# Mutating a minibinder against TNF receptor superfamily member 14

The surface this binder covers on TNF receptor superfamily member 14 has two parts: a leucine-rich helix near the start of the target chain, and a spread of loops and short strands mixing hydrophobic and charged side chains. The binder has 72 residues in three helices. Every structure and outcome here comes from a computer model, with no experiment to confirm it.

Target sequence: TWPPSWRPAPKADLLRLVLYVTFLGAPCCAPALPSCKEDEYPVGTECCPKCSPGYRVKQVCGELTGTVCEPCPPGTYIAHLNGLSKCLKCQMCDPAMGLLATRNCSRTENTLCSCGPGHFCVLRDGDHCAACQAHATSSPGQRVQEGGTKGQDTLCQNCPPGTFSPNGTLEGCQHRT

Starting binder: SMTEIEAAVDEAEEIFDSLSDIEEKREFIREIEEIKEVFEELARETGNSTAKYYAEVLEYLIQELKNDLRRQ

Predicted starting complex, target first:
């Protein structure tokens, strides 16, 4: 069905249309197509062997040939058995977001970014940290209750009456003179 | 066919790159996530291997777009 005219048209409509048309153009009234095995992917009405991790499909299988697989080019990867003709680009760890690479990209594994020193993760996406924030420092009059970790910010608490923490970074409170 | 799906995925990547606003890019990813969920439910309800494959392809596209968004 078409979206109402008063809303902006969804920008993914071409992708949606192609997938629905190709799905419905397969025997859409059959309760299930002959299932491809876990190590195969559908190509038209046939199943082709998937490529191994680190390889992309160069040529789909044919009557007399299996799938022709080719290594991912440098700077790209695929982590699983796949039927993809393009490898995924390795991610870059943006230092402006506080991220450092803890695992370099390989043909079979994406770059793994984590928070660098003095930062903790504020936004996760699956197993990946997407953004880091600098740890809070204690304000004057507060002390560090718990130091920050990569997964948790610094905890601060007020100094006891009659004491202070000049820069909010001391673990202890000093008495006023 | 696979060529048609691959061309549609490439077009989706081009559309994503043409968006200038971060929030528009996030909304585009959410639209693709909605499409993936349809095929995930179809695969779960029917066992259809094509629906499962479409969901897998869309998951890869979503991850690539999220990676690109982090870089921008």
């Amino acid at each position: 069905t078409w979206p109402p005219s008063w809303r902006p048209a969804p920008k993914a409509d071409l992708l949606r249309l192609v997938l629905y048309v190709t799905f419905l153009g397969a025997p859409c009234c059959a309760p299930a197509l002959p299932s491809c095995k876990e190590d195969e992917y559908p190509v038209g009405t046939e199943c082709c062997p998937k490529c191994s991790p680190g390889y992309r499909v160069k040529q789909v299988c044919g009557e007399l040939t299996g799938t022709v697989c080719e290594p991912c080019p440098p700077g790209t990867y695929i982590a699983h058995l796949n039927g993809l003709s393009k490898c995924l680009k390795c991610q870059m760890c943006d230092p402006a977001m506080g991220l450092l690479a803890t695992r370099n990209c390989s043909r079979t594994e994406n770059t793994l970014c984590s928070c660098g020193p003095g930062h903790f993760c504020v936004l996760r996406d699956g197993d990946h940290c997407a953004a880091c924030q600098a740890h809070a420092t204690s304000s004057p009059g507060q002390r560090v209750q718990e130091g920050g970790t990569k997964g948790q910010d610094t905890l601060c608490q007020n100094c006891p009456p009659g004491t202070f923490s000049p820069n909010g970074t001391l673990e202890g409170c000093q008495h006023r003179t | 066919s696979m060529t048609e799906i691959e061309a549609a995925v490439d077009e989706a990547e081009e559309i994503f790159d043409s968006l200038s606003d971060i929030e528009e890019k996030r909304e585009f990813i959410r639209e693709i996530e909605e499409i993936k969920e349809v095929f995930e439910e179809l695969a779960r309800e029917t066992g259809n291997s094509t629906a499962k494959y479409y969901a897998e392809v869309l998951e890869y596209l979503i991850q690539e777009l999220k990676n690109d968004l982090r870089r921008q």

Each round makes one mutation in the parent, the best design so far, and compares the result with that parent.

Round 1. What does L42I do in the binder's second helix? Prediction: binding is about the same, so the parent stays. Leu42 rests against the target's Phe23, and isoleucine does too. Both are hydrophobic and equal in size, which probably makes them interchangeable beside this ring.

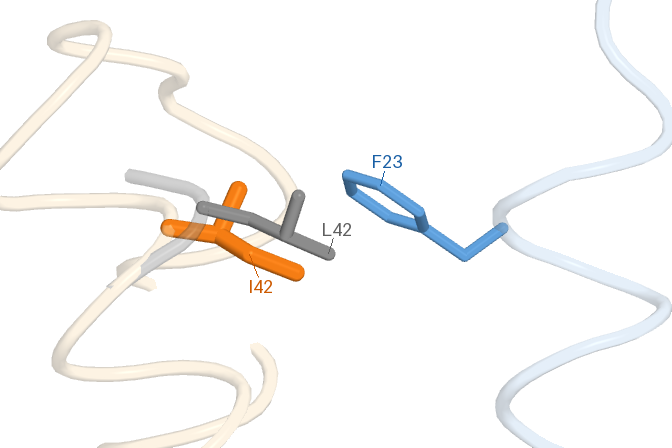
L42I beside Phe23, with the old side chain in gray, the new one in orange and target residues in blue. In every panel, a dashed line is a polar contact in that particular model; the discussion ignores those that don't recur across predictions.

Round 2. How does T50V fare, early in the third helix? Prediction: the design is more likely to bind, by the model, and becomes the parent. Thr50 touches only the target's Phe23, while valine also reaches Pro34 and Pro42. Valine keeps threonine's shape but trades its hydroxyl for a methyl, which plausibly suits these nonpolar neighbors.

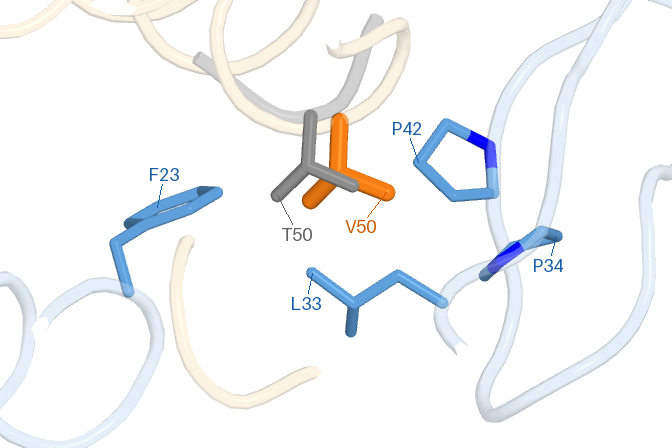
T50V with the target's Phe23, Leu33, Pro34 and Pro42.

Round 3. What happens with F28Y, in the second helix? Prediction: there is no real change in binding, and the mutation is dropped. Either ring lies against the target's Lys11 and Ala12. The added hydroxyl finds no hydrogen-bond partner on the target, so it seems to offer little.

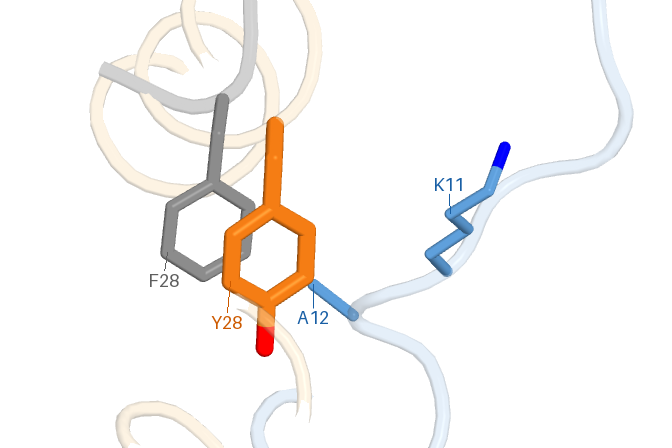
F28Y with the target's Lys11 and Ala12.

Round 4. Where does S49I, at the start of the third helix, take the design? Prediction: binding is far weaker. Ser49 hydrogen-bonds to the backbone of the target's Pro34 and Cys36. Isoleucine still touches Cys36 but has no hydroxyl, and both bonds disappear. Their loss is the likely cost, and the parent keeps serine.

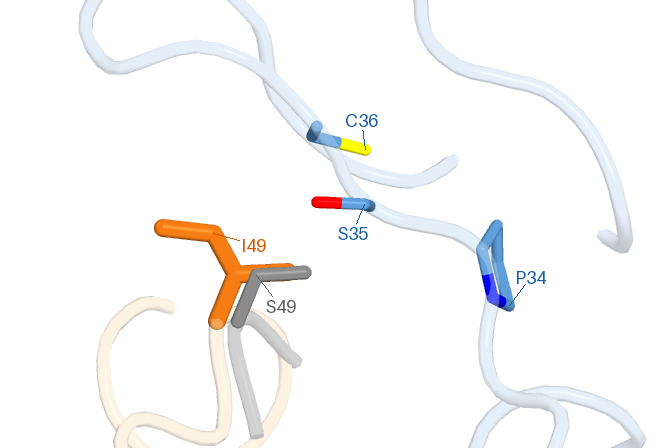
S49I with the target's Pro34, Ser35 and Cys36.

Round 5. What comes of I15F, in the first helix? Prediction: the design is about as likely to bind as the parent, which stays. Ile15 touches the target's Lys11, whereas the larger phenylalanine meets Pro10. The binder shifts on the target, and the contacts it gains and loses appear to cancel out.

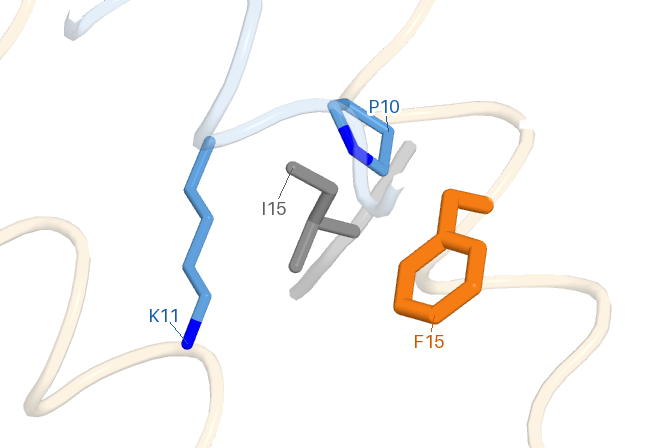
I15F with the target's Pro10 and Lys11.

Round 6. How does the first helix respond to A8P? Prediction: binding weakens, so alanine stays. Ala8 sits against the target's Leu15, while proline touches Val18 and Leu19, and the binder's nearby Glu11 loses contact with the target's Leu14. Proline lacks the backbone NH that a helix uses for hydrogen bonding, so local strain may be responsible.

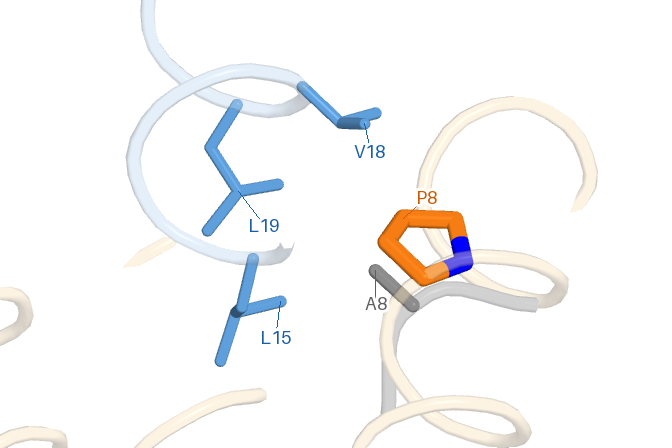
A8P with the target's Leu15, Val18 and Leu19.

Round 7. What is the effect of D68S, late in the third helix? Prediction: binding is stronger, and this design takes over as parent. Neither aspartate nor serine holds a steady contact with the target. Elsewhere, the binder's Phe39, Tyr54 and Leu58 gain contacts with the target helix, while Glu31, Ile35 and Val50 each lose one. These exchanges do not clearly explain the gain.

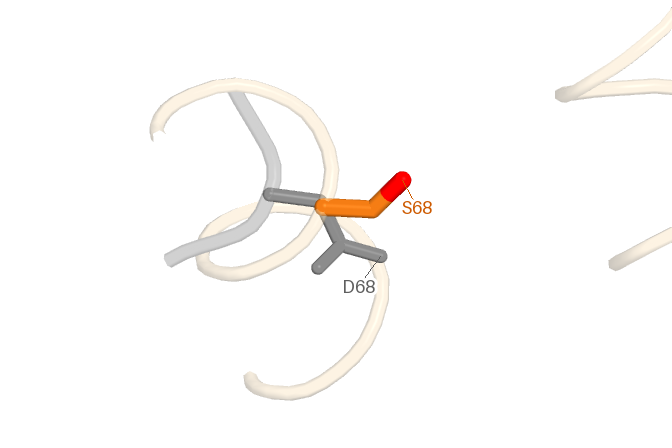
D68S, with no target residue near enough to be drawn.

Round 8. What follows from F39Y, in the second helix? Prediction: the model makes this design much less likely to bind, and it is set aside. Phe39 nestles among the target's Leu19, Tyr20 and Phe23. Tyrosine loses all three and touches Pro27 instead, as the binder shifts and its Ile5 and Ala8 lose their hold on the target helix. A hydroxyl is probably hard to accommodate in this snug, hydrophobic spot.

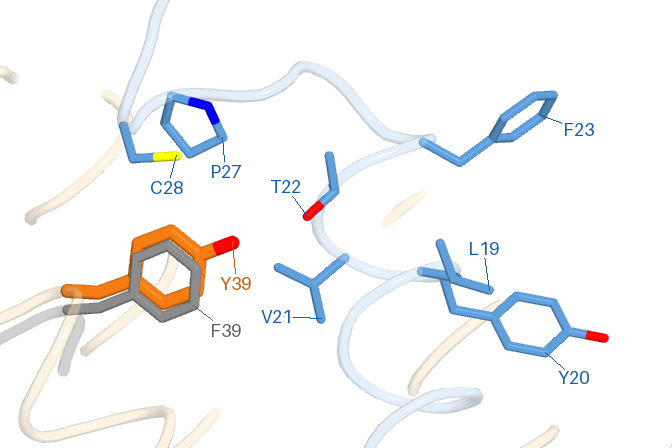
F39Y with the target's Leu19, Tyr20, Phe23, Pro27 and neighboring residues.

Round 9. What does S1E do at the binder's N-terminus? Prediction: binding is weaker, and the parent is unchanged. Ser1 only grazes the target's Thr22, and glutamate only grazes Val60. The binder's Ala8 and Leu58 lose contacts with the target helix, but such faint contacts at position 1 leave the cause unclear.

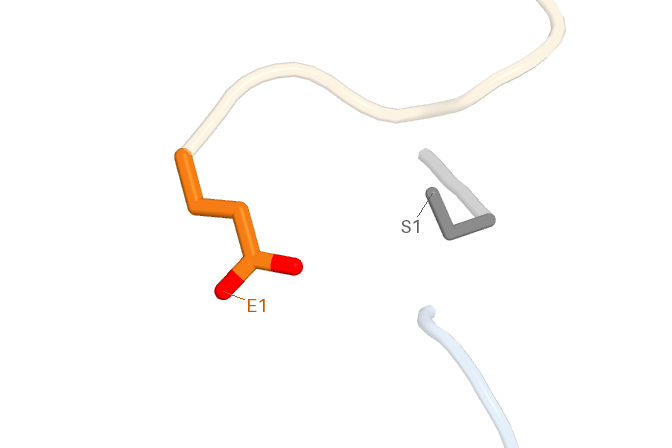
S1E, with the old binder laid onto the new pose and no target residue close enough to show.

Round 10. How does the charge reversal E64K play out in the third helix? Prediction: binding drops sharply, so glutamate stays. Glu64 lies against the target's Leu88 and Lys89 and hydrogen-bonds to the Lys89 backbone. Lysine keeps only the Leu88 contact, and the binder's Asn67 also loses its hydrogen bonds to Tyr77 and Asn110. The new side chain cannot accept a hydrogen bond, and its positive charge may repel Lys89.

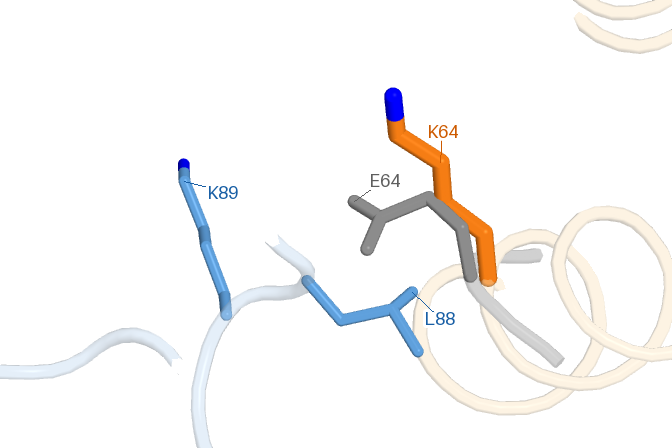
E64K with the target's Leu88 and Lys89.

Round 11. And Q63E, one position earlier? Prediction: by the model, the design is more likely to bind, making it the new parent. Gln63 touches just the target's Leu88. Glutamate keeps that contact and adds both packing and a hydrogen bond with Tyr77. A carboxylate is a good acceptor for a tyrosine hydroxyl, which may account for the gain.

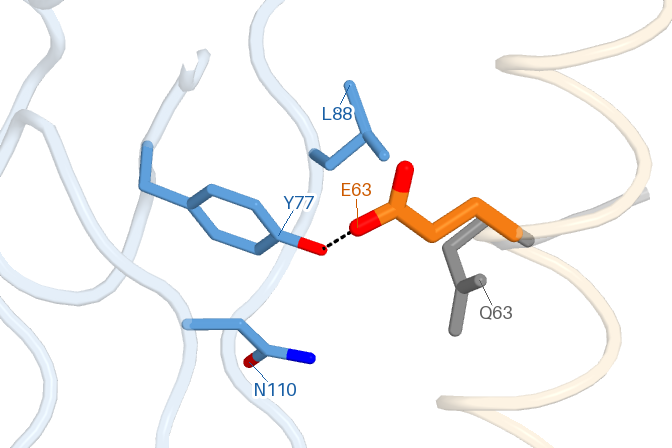
Q63E with the target's Tyr77, Leu88 and Asn110.

Round 12. What difference does R71N make near the binder's C-terminus? Prediction: the design is less likely to bind and is not kept. Arg71 runs along the target's Lys89 and Met92 and hydrogen-bonds to the Cys90 backbone. Asparagine bonds to the backbones of both Cys90 and Met92 and touches Gln91 and Met92, but loses Lys89. Arginine's long reach may be worth more than the extra hydrogen bond.

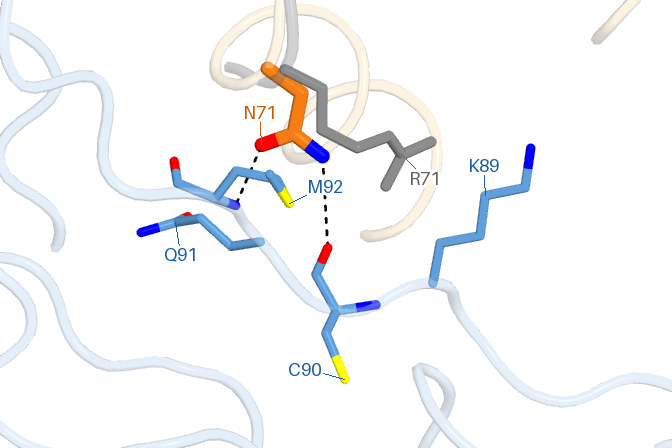
R71N with the target's Lys89, Cys90, Gln91 and Met92.

Round 13. How does L61M turn out, midway along the third helix? Prediction: binding holds roughly level, and the parent stays. Leu61 just brushes the target's Leu15, and the more flexible methionine settles against it. The binder's Ala8 also gains contact with Leu15 while Ile32 loses it, suggesting that the packing is mostly redistributed.

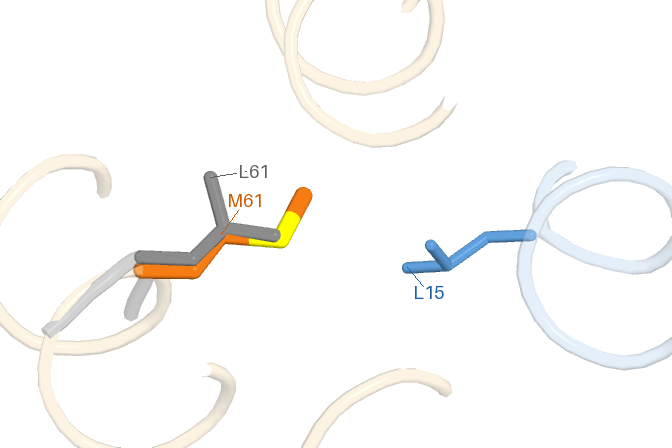
L61M with the target's Leu15.

Round 14. What about E56Y, also in the third helix? Prediction: binding is much weaker, and the mutation is discarded. Glu56 forms a salt bridge with the target's Lys50, despite sitting near the like-charged Glu38. Tyrosine gives up the bridge and leans on His80. The binder shifts, and its Glu4, Ile5 and Ala8 lose contacts with the target helix. Lost charge, added bulk or both could be responsible.

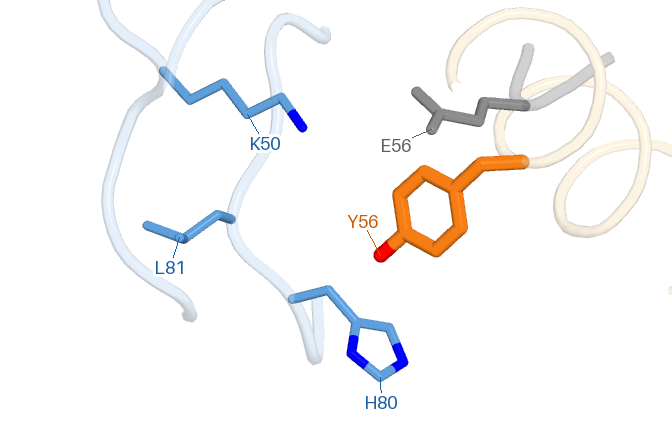
E56Y with the target's Lys50, His80 and Leu81.

Round 15. What does E64D, a shorter acid, do? Prediction: binding is essentially unchanged, so the parent stands. Like glutamate, aspartate touches the target's Leu88 and hydrogen-bonds to the Lys89 backbone, though it trades packing against Lys89 for a salt bridge. Together with round 10, this suggests that a carboxylate matters more here than side-chain length.

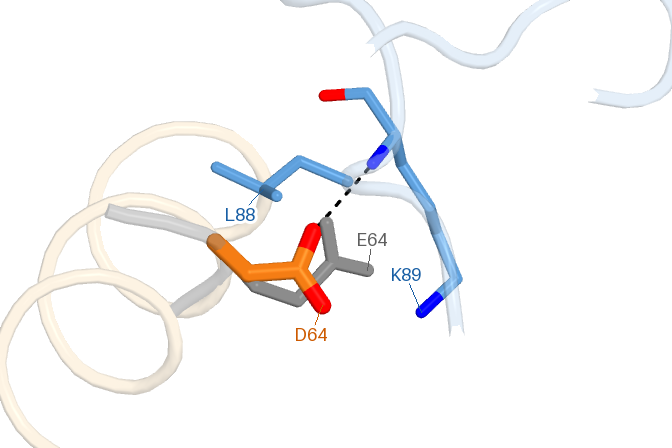
E64D with the target's Leu88 and Lys89.

The best design carries T50V, D68S and Q63E. Its predicted binding is far stronger than the starting binder's, and the model is confident in its interface.

Final binder: SMTEIEAAVDEAEEIFDSLSDIEEKREFIREIEEIKEVFEELARETGNSVAKYYAEVLEYLIEELKNSLRRQ

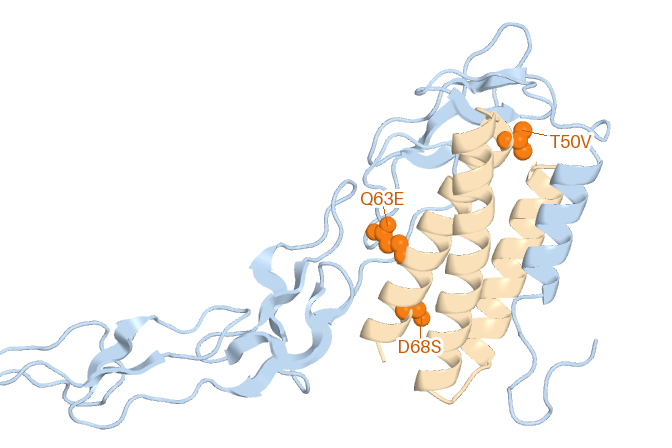
The final complex, with the target in pale blue, the binder in pale orange and the side chains that differ from the start as orange spheres.

So what does this target want? Along its helix, the predictions favor hydrophobic cover for Leu15, Leu19, Tyr20 and Phe23, supplied by binder residues including Ile32, Ile35, Phe39, Leu42, Val50, Tyr54 and Leu58. Phenylalanine is preferred at 39 and valine at 50, while positions 15, 28, 42 and 61 tolerate the substitutions tried.

Across the target's loops and strands, the predictions favor well-placed polar groups. The binder's Ser49 offers a small hydroxyl to the Cys36 backbone, Glu56 pairs with Lys50, Glu63 bonds to Tyr77, and either acid at 64 meets Lys89. A long arginine at 71 is preferred to asparagine. Serine is also favored over aspartate at 68 and over glutamate at 1, for reasons the contacts leave open.

The changes to avoid, by these predictions, are proline at 8 in the first helix and, above all, a hydroxyl on the ring at 39, a hydrophobic replacement for serine at 49, a bulky neutral ring at 56 and a positive charge at 64.